Side-chain edits to a minibinder against an Enterococcus HK97 gp10 family phage protein

The starting design is a 67-residue minibinder, modelled with two helices and a C-terminal loop lying against its target, an HK97 gp10 family phage protein from Enterococcus. All structures and binding outcomes here are computed predictions, with no measurements behind them.

Target sequence: MKVSLGYKGVDELLKHLEEAVTLRDVQMVVKTNGAELTKRMQEKARFNGHWEGDVFVHPTGFTRRSIRMWLLEGGFVAQVGPQSDYSPYLEYGTRFMSAQPFVGPAFNVQKAIFMKDMQRLFK

Starting design: MSRQVRRAVRAFLRQYAELKRLARERKRRGTLTPEEYRRAARAYQRLLDAAEAWFDHGMSGSGRPPQ

Predicted starting complex, target first:
Amino acid sequence: MKVSLGYKGVDELLKHLEEAVTLRDVQMVVKTNGAELTKRMQEKARFNGHWEGDVFVHPTGFTRRSIRMWLLEGGFVAQVGPQSDYSPYLEYGTRFMSAQPFVGPAFNVQKAIFMKDMQRLFK
Amino acid sequence: MSRQVRRAVRAFLRQYAELKRLARERKRRGTLTPEEYRRAARAYQRLLDAAEAWFDHGMSGSGRPPQ
């Protein structure tokens, strides 16, 4: 991501950073975005059933319910993802089932939000 | 958790510390030199680059529990 600031923009950033921005604020951005990503993955994890031979396999919701967040490295890392062995098949599809991505799309949306939150934190 | 995540977090924190140092110098001296403002601009860009790498590696959808 490329950011261009003039001297006035840099000066205002430094003033704000001295007055307001702490590492706890950064940790809060991480925690909040992790929670939002978890919810977004869960919302996108709405799957259709599929056929395996002549048997229709109904969705169970297990992969959606398996999505969890862990806060790591003293709050500077949030790891979010499904705990189901089935998640790669849902994300990328199989010979018998069209892809129903949920991790990638949620991740892409949340990345834009995370970067905006980080920039806003320093303005 | 990968080495890439830890590297990105360290890079972020290093740039944050540099920006805080420059902010304190600015407050103490009332201004910075043009070179110091350029250093701050570069540190901010590196901080955002590290945040992006951090997100890419640290918020992956791997699905495996961390240690």
């Amino acid at each position: 991501m490329k950011v261009s600031l003039g001297y006035k923009g840099v000066d205002e950033l430094l003033k704000h950073l001295e007055e307001a921005v702490t590492l706890r604020d950064v940790q809060m951005v991480v925690k909040t975005n992790g929670a939002e990503l978890t919810k977004r993955m869960q919302e996108k994890a709405r799957f259709n059933g599929h056929w395996e031979g002549d048997v229709f396999v109904h969705p169970t919701g297990f992969t959606r319910r398996s999505i969890r967040m862990w806060l790591l490295e003293g709050g500077f890392v949030a790891q979010v993802g499904p705990q189901s062995d089935y998640s790669p098949y849902l994300e990328y599809g199989t010979r018998f089932m069209s892809a129903q991505p949920f991790v990638g799309p949620a991740f892409n949306v949340q990345k834009a939000i995370f970067m905006k939150d980080m920039q806003r934190l320093f303005k | 958790m990968s080495r890439q995540v830890r590297r990105a977090v360290r890079a972020f924190l290093r740039q944050y510390a540099e920006l805080k140092r420059l902010a304190r110098e600015r407050k103490r001296r009332g201004t910075l030199t043009p070179e110091e403002y350029r250093r701050a601009a570069r540190a901010y860009q590196r901080l955002l680059d590290a945040a992006e790498a951090w997100f890419d590696h640290g918020m992956s959808g791997s699905g495996r529990p961390p240690q």

Binder helix 1 sets F12, Y16 and L19 against a hydrophobic surface that includes target L17, L23, V26 and F122. Helix 2 runs from target Y7 and L14, met by binder Y37, to target F107 and F114, met by binder F55. Salt bridges reach target D11, E73 and K111, and the binder's loop places M59 beside target L37 and A78. Each variant is made from, and compared with, the best design so far, called the incumbent. Edits always name binder residues.

R6K+P66N alters a helix 1 arginine that forms a salt bridge with target E73 and a loop proline that grazes target Q79. Of the two designs, neither is predicted to be the better binder, so the starting design stays. K6 only brushes E73, and N66 finds no lasting partner, suggesting that this salt bridge contributes little.

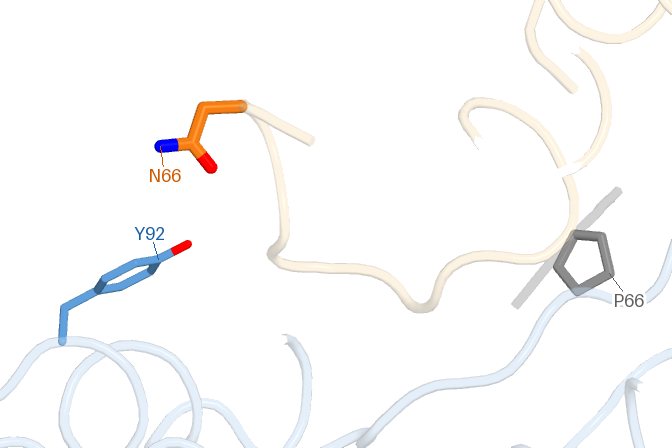
P66N near target Y92, with the old binder laid onto the new pose (old side chain gray, new side chain orange, target blue). The close-ups each come from a single predicted structure, whose polar contacts are dashed; the text follows the consensus of the predictions, so the two can differ.

S60L replaces a loop serine in marginal contact with target V80 and F107. The variant is predicted to bind more strongly and becomes the incumbent. L60 rests on target V103 and F107, its neighbours M59 and G61 form backbone hydrogen bonds with target V80, and M59 reaches target V30, although binder L13 and W54 lose some packing. The leucine probably anchors the loop in a hydrophobic patch that serine cannot fill.

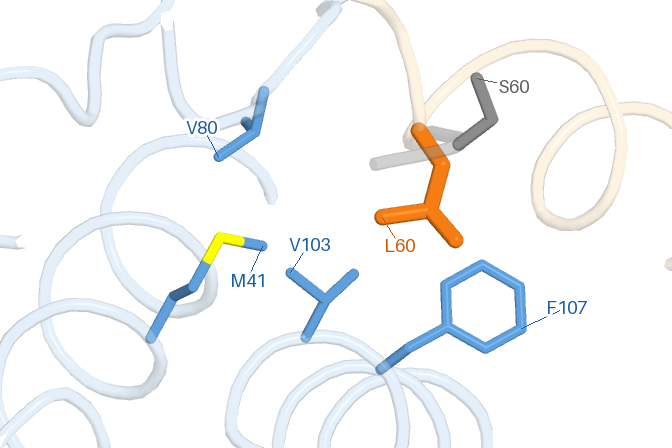
S60L with target M41, V80, V103 and F107.

E52I changes a helix 2 glutamate that pairs with target K111, lies against target M115 and hydrogen-bonds to the backbone of target M1. This variant is expected to bind less tightly than the incumbent and is dropped. I52 touches target M1 and M115 but can make neither polar interaction, which likely explains the decline.

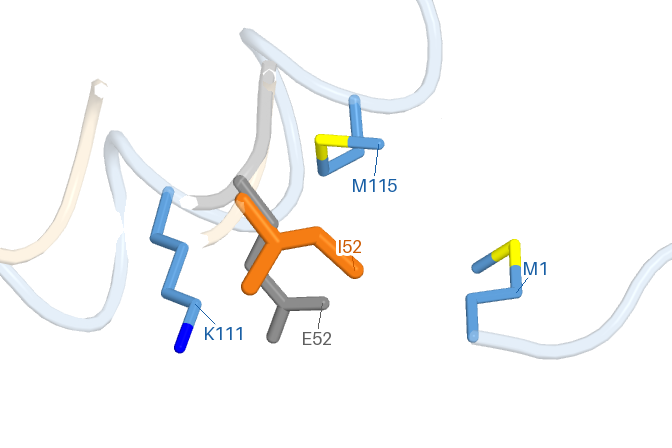
E52I with target M1, K111 and M115.

R64M replaces a loop arginine that skims target W70. Between variant and incumbent, the prediction favors neither, and the edit is not kept. M64 merely grazes target Q79, so neither side chain appears to do much at the interface.

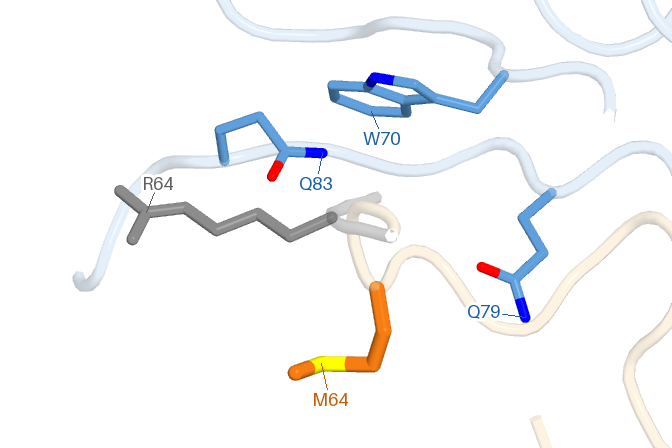
R64M with target W70, Q79 and Q83.

A23E+E52K changes a helix 1 alanine that sits against target L14 and E18, together with the glutamate paired with target K111. Predicted binding is far weaker than the incumbent's, and the pair is discarded. No reliable bound arrangement emerges, so new contacts cannot be assigned. Repulsion is plausible at both sites, with E23 near target E18 and K52 near target K111, but neither edit can be singled out.

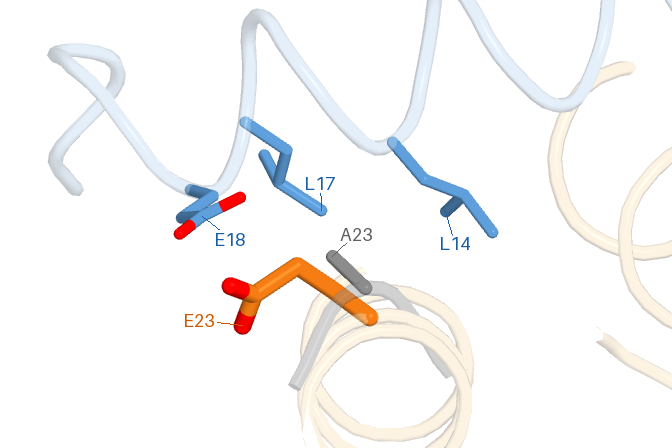
A23E with target L14, L17 and E18.

L32V shortens a residue in the loop between the binder's helices, where leucine lightly touches target L14. The variant is modelled to bind about as tightly as the incumbent, which stays. V32 meets target Y7 and D11 and makes a backbone hydrogen bond to Y7, while binder Y37 loses its hold on D11. These gains and losses may cancel.

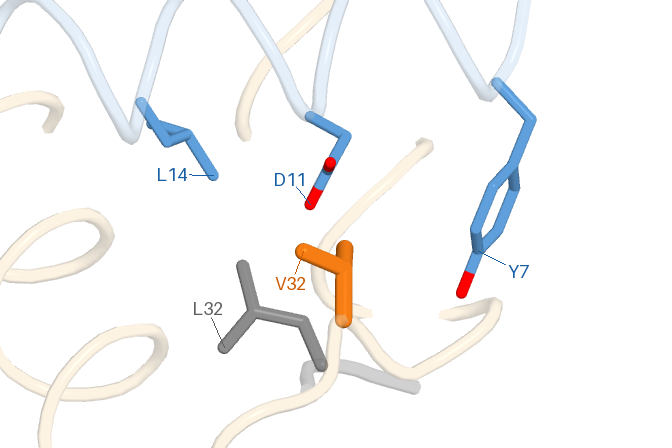
L32V with target Y7, D11 and L14.

M59V edits the loop methionine that contacts target V30, A78 and F114 and pairs its backbone with target V80. Of the two, the better predicted binder is the incumbent, so M59 remains. V59 keeps the backbone pairing but trades the other contacts for target L37. A short, beta-branched side chain probably lacks the reach this site calls for.

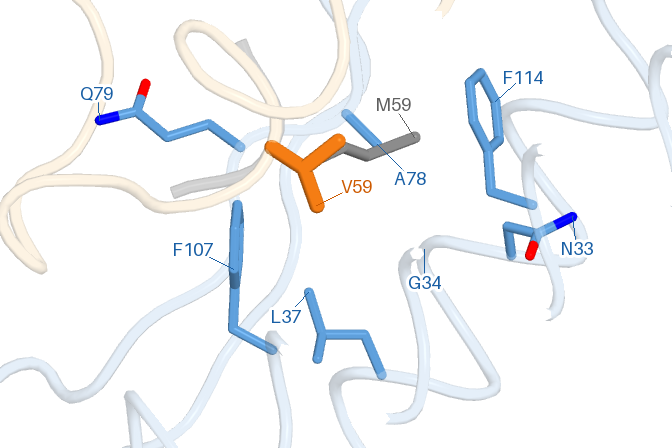
M59V with target N33, G34, L37, A78, Q79, F107 and F114.

L13I alters a helix 1 leucine at the fringe of target L23 and F76. Computed binding is about as strong as the incumbent's, and leucine is retained. I13 likewise only skims F76, and such loose contact may not discriminate between the isomers.

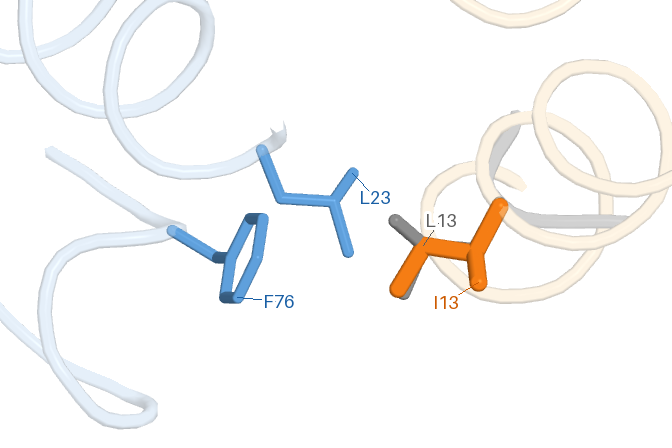
L13I with target L23 and F76.

L60I makes the same exchange at the loop leucine resting on target V103 and F107. This variant is predicted to bind about as tightly as the incumbent and is not adopted. I60 keeps both partners and adds target M41, while binder M59 loses target V30. The patch seems to accept more than one hydrophobic shape.

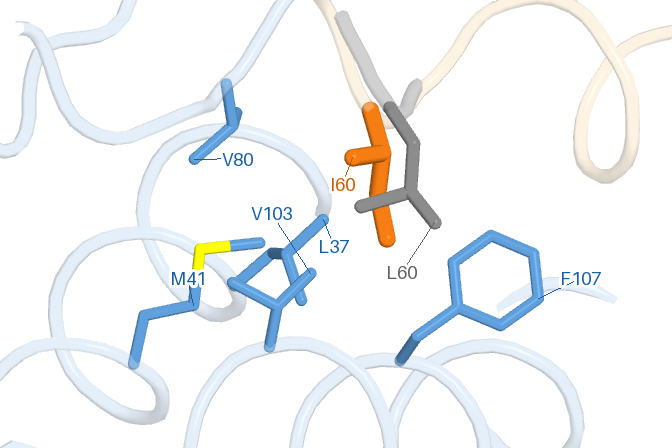
L60I with target L37, M41, V80, V103 and F107.

M1Q replaces the binder's first residue, which lies on target E73 and V77. Neither design emerges as the better predicted binder, so the incumbent stands. Q1 has no persistent target contact, while binder L13 and W54 regain packing on target F76 and M118, respectively. The terminal methionine appears dispensable.

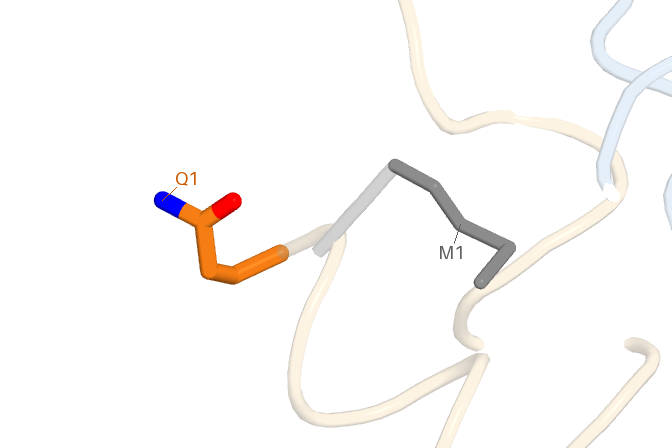
M1Q, with the old binder laid onto the new pose and no target residue near enough to draw.

Y16F+L60W edits a helix 1 tyrosine, which contacts target L17, L23 and F122 and hydrogen-bonds to the backbone of target V21, along with the leucine on target V103 and F107. The variant is predicted to bind more strongly, and both edits pass into the incumbent. F16 gives up the hydrogen bond and settles among target V21, T22, L23 and F122, while W60 lies against F107. Binder L13, W54 and P66 also gain packing. A better hydrophobic fit at either site could be responsible, but the two effects are not separated.

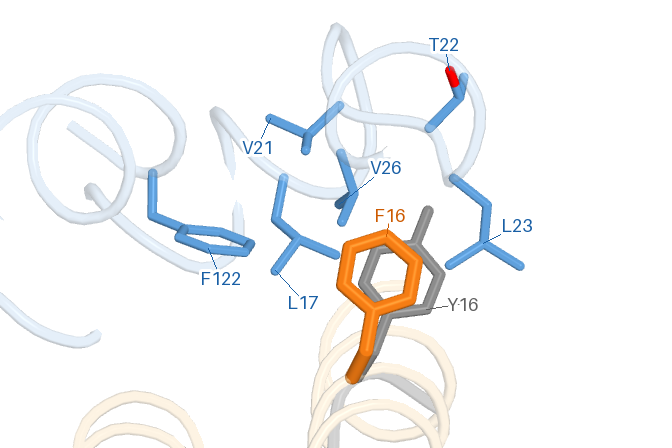
Y16F with target L17, V21, T22, L23, V26 and F122.

F55Y adds a hydroxyl to the helix 2 ring lodged among target F107, Q110, K111 and F114. Modelled binding is about as tight as the incumbent's, and F55 stays. Y55 preserves that packing and hydrogen-bonds to the backbone of F107 and K111. These bonds may only repay the cost of removing the hydroxyl from water.

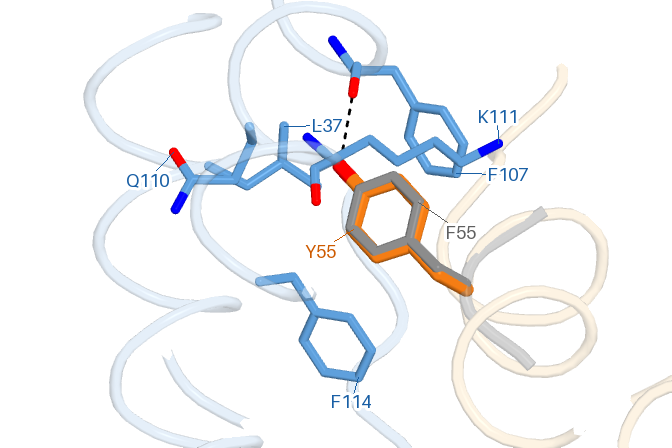
F55Y with target L37, F107, Q110, K111 and F114.

K20M replaces a helix 1 lysine that lies along target L17 and hydrogen-bonds to the backbone of target L17 and V21. The better predicted binder of the two is the incumbent, which is kept. M20 still touches L17 but cannot donate hydrogen bonds, and binder P66 loses target L72. The lysine's amino group probably matters because it satisfies backbone carbonyls where the target helix ends.

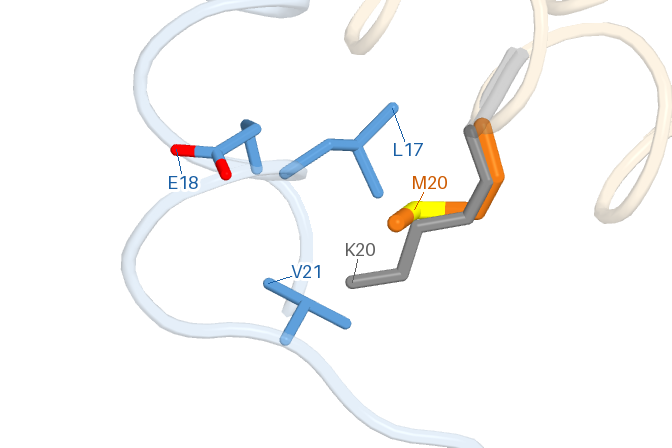
K20M with target L17, E18 and V21.

E52D shortens the glutamate that engages target K111, M115 and the backbone of target M1. The variant is expected to bind about as strongly as the incumbent and is not carried forward. D52 keeps the salt bridge and the M115 contact without the backbone hydrogen bond. Taken with E52I, this points to negative charge as the important property here.

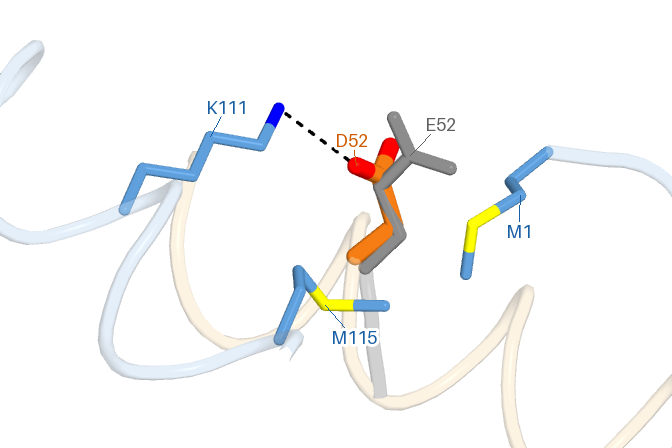
E52D with target M1, K111 and M115.

M59Q+R64Y changes two loop residues, the methionine now resting on target A78 and an arginine that brushes target Q79. The variant is computed to bind about as tightly as the incumbent, and neither edit is kept. Q59 hydrogen-bonds to the A78 backbone, and Y64 nestles among target P82, S87, P88, E91, Y92 and V103, while binder P65 and P66 lose target W70 and L72. The loop may simply exchange one set of contacts for another, or one edit may mask the other.

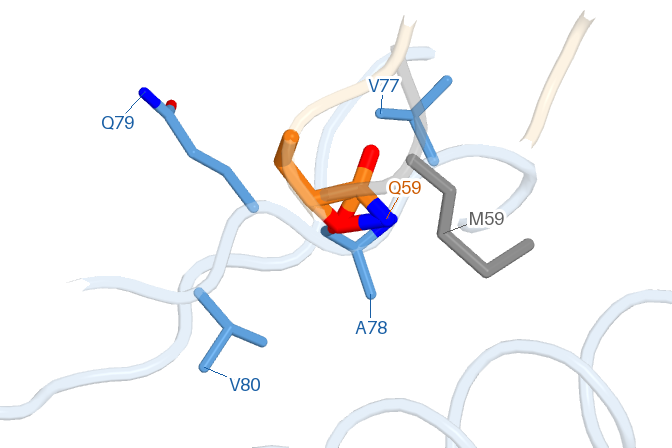
M59Q with target V77, A78, Q79 and V80, with the old binder laid onto the new pose.

F16W enlarges the helix 1 ring that sits among target V21, T22, L23 and F122. Of variant and incumbent, neither is predicted to bind better, so F16 remains. W16 also reaches target L17 and V26, but binder L19 loses its contact with L17. The larger ring seems partly to take over surface that a neighbour already covers.

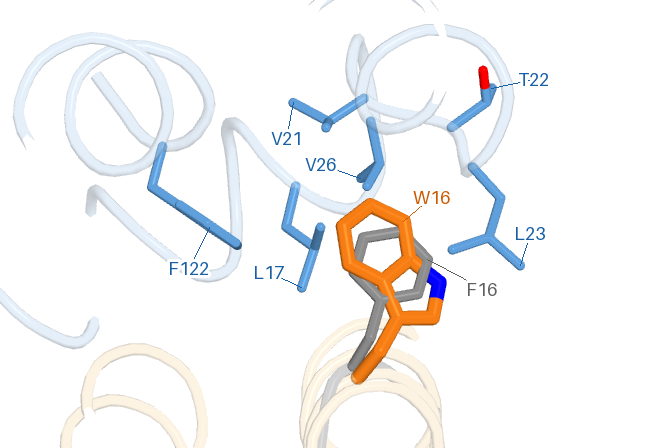
F16W with target L17, V21, T22, L23, V26 and F122.

W54M replaces a helix 2 tryptophan that contacts target V26, V30, F76 and M118 and hydrogen-bonds to the F76 backbone. The variant is predicted to bind more strongly and becomes the incumbent. M54 retains only the packing on F76. Meanwhile binder V9 gains target E73 and F76, binder L13 gains target L23, and binder A51 loses target M115. A slimmer, flexible side chain may let helix 1 seat more closely, though the contacts do not fully explain the gain.

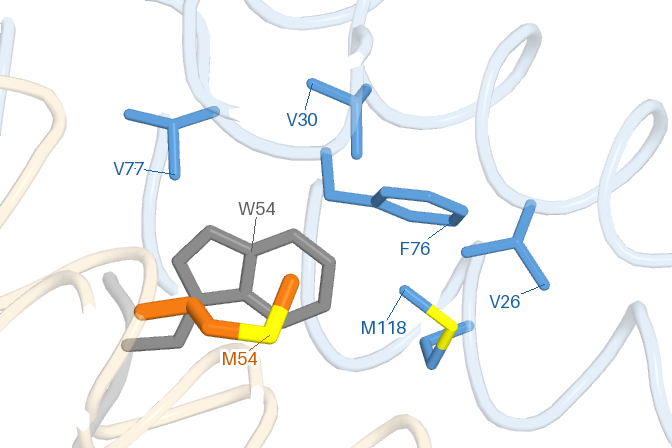
W54M with target V26, V30, F76, V77 and M118.

The best design overall is Y16F+W54M+S60W relative to the start, with position 60 reached by way of leucine. It is predicted to bind far better than the starting design, and its interface is modelled with confidence.

Final design: MSRQVRRAVRAFLRQFAELKRLARERKRRGTLTPEEYRRAARAYQRLLDAAEAMFDHGMWGSGRPPQ

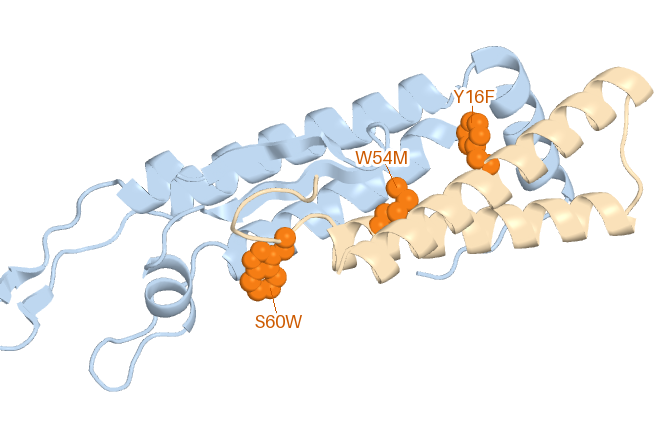
The final complex, with the target pale blue, the binder pale orange and side chains that differ from the start as orange spheres.

Against this target, the predictions favor a broad hydrophobic interface with a few well-placed polar groups. Binder position 60 does best with a sizeable hydrophobic residue on target V103 and F107, beside the backbone pairing with target V80. Position 16 suits an aromatic ring against target L23 and F122, with phenylalanine and tryptophan comparable, and position 55 accepts phenylalanine or tyrosine. Methionine is favored over tryptophan at 54 and over valine at 59. Binder F12, Y37, Y44 and L48 also line the interface, though their preferences are untested.

Among polar residues, the predictions favor lysine at binder position 20, bonding to the target backbone, and an acidic residue at 52, facing target K111. They argue against hydrophobic replacements at these two positions, and strongly against combining an acid at 23 with a base at 52. Binder positions 1, 6, 13, 32, 64 and 66 tolerate the edits tried without evident benefit, and extra bulk or hydrogen bonds do not by themselves ensure stronger predicted binding.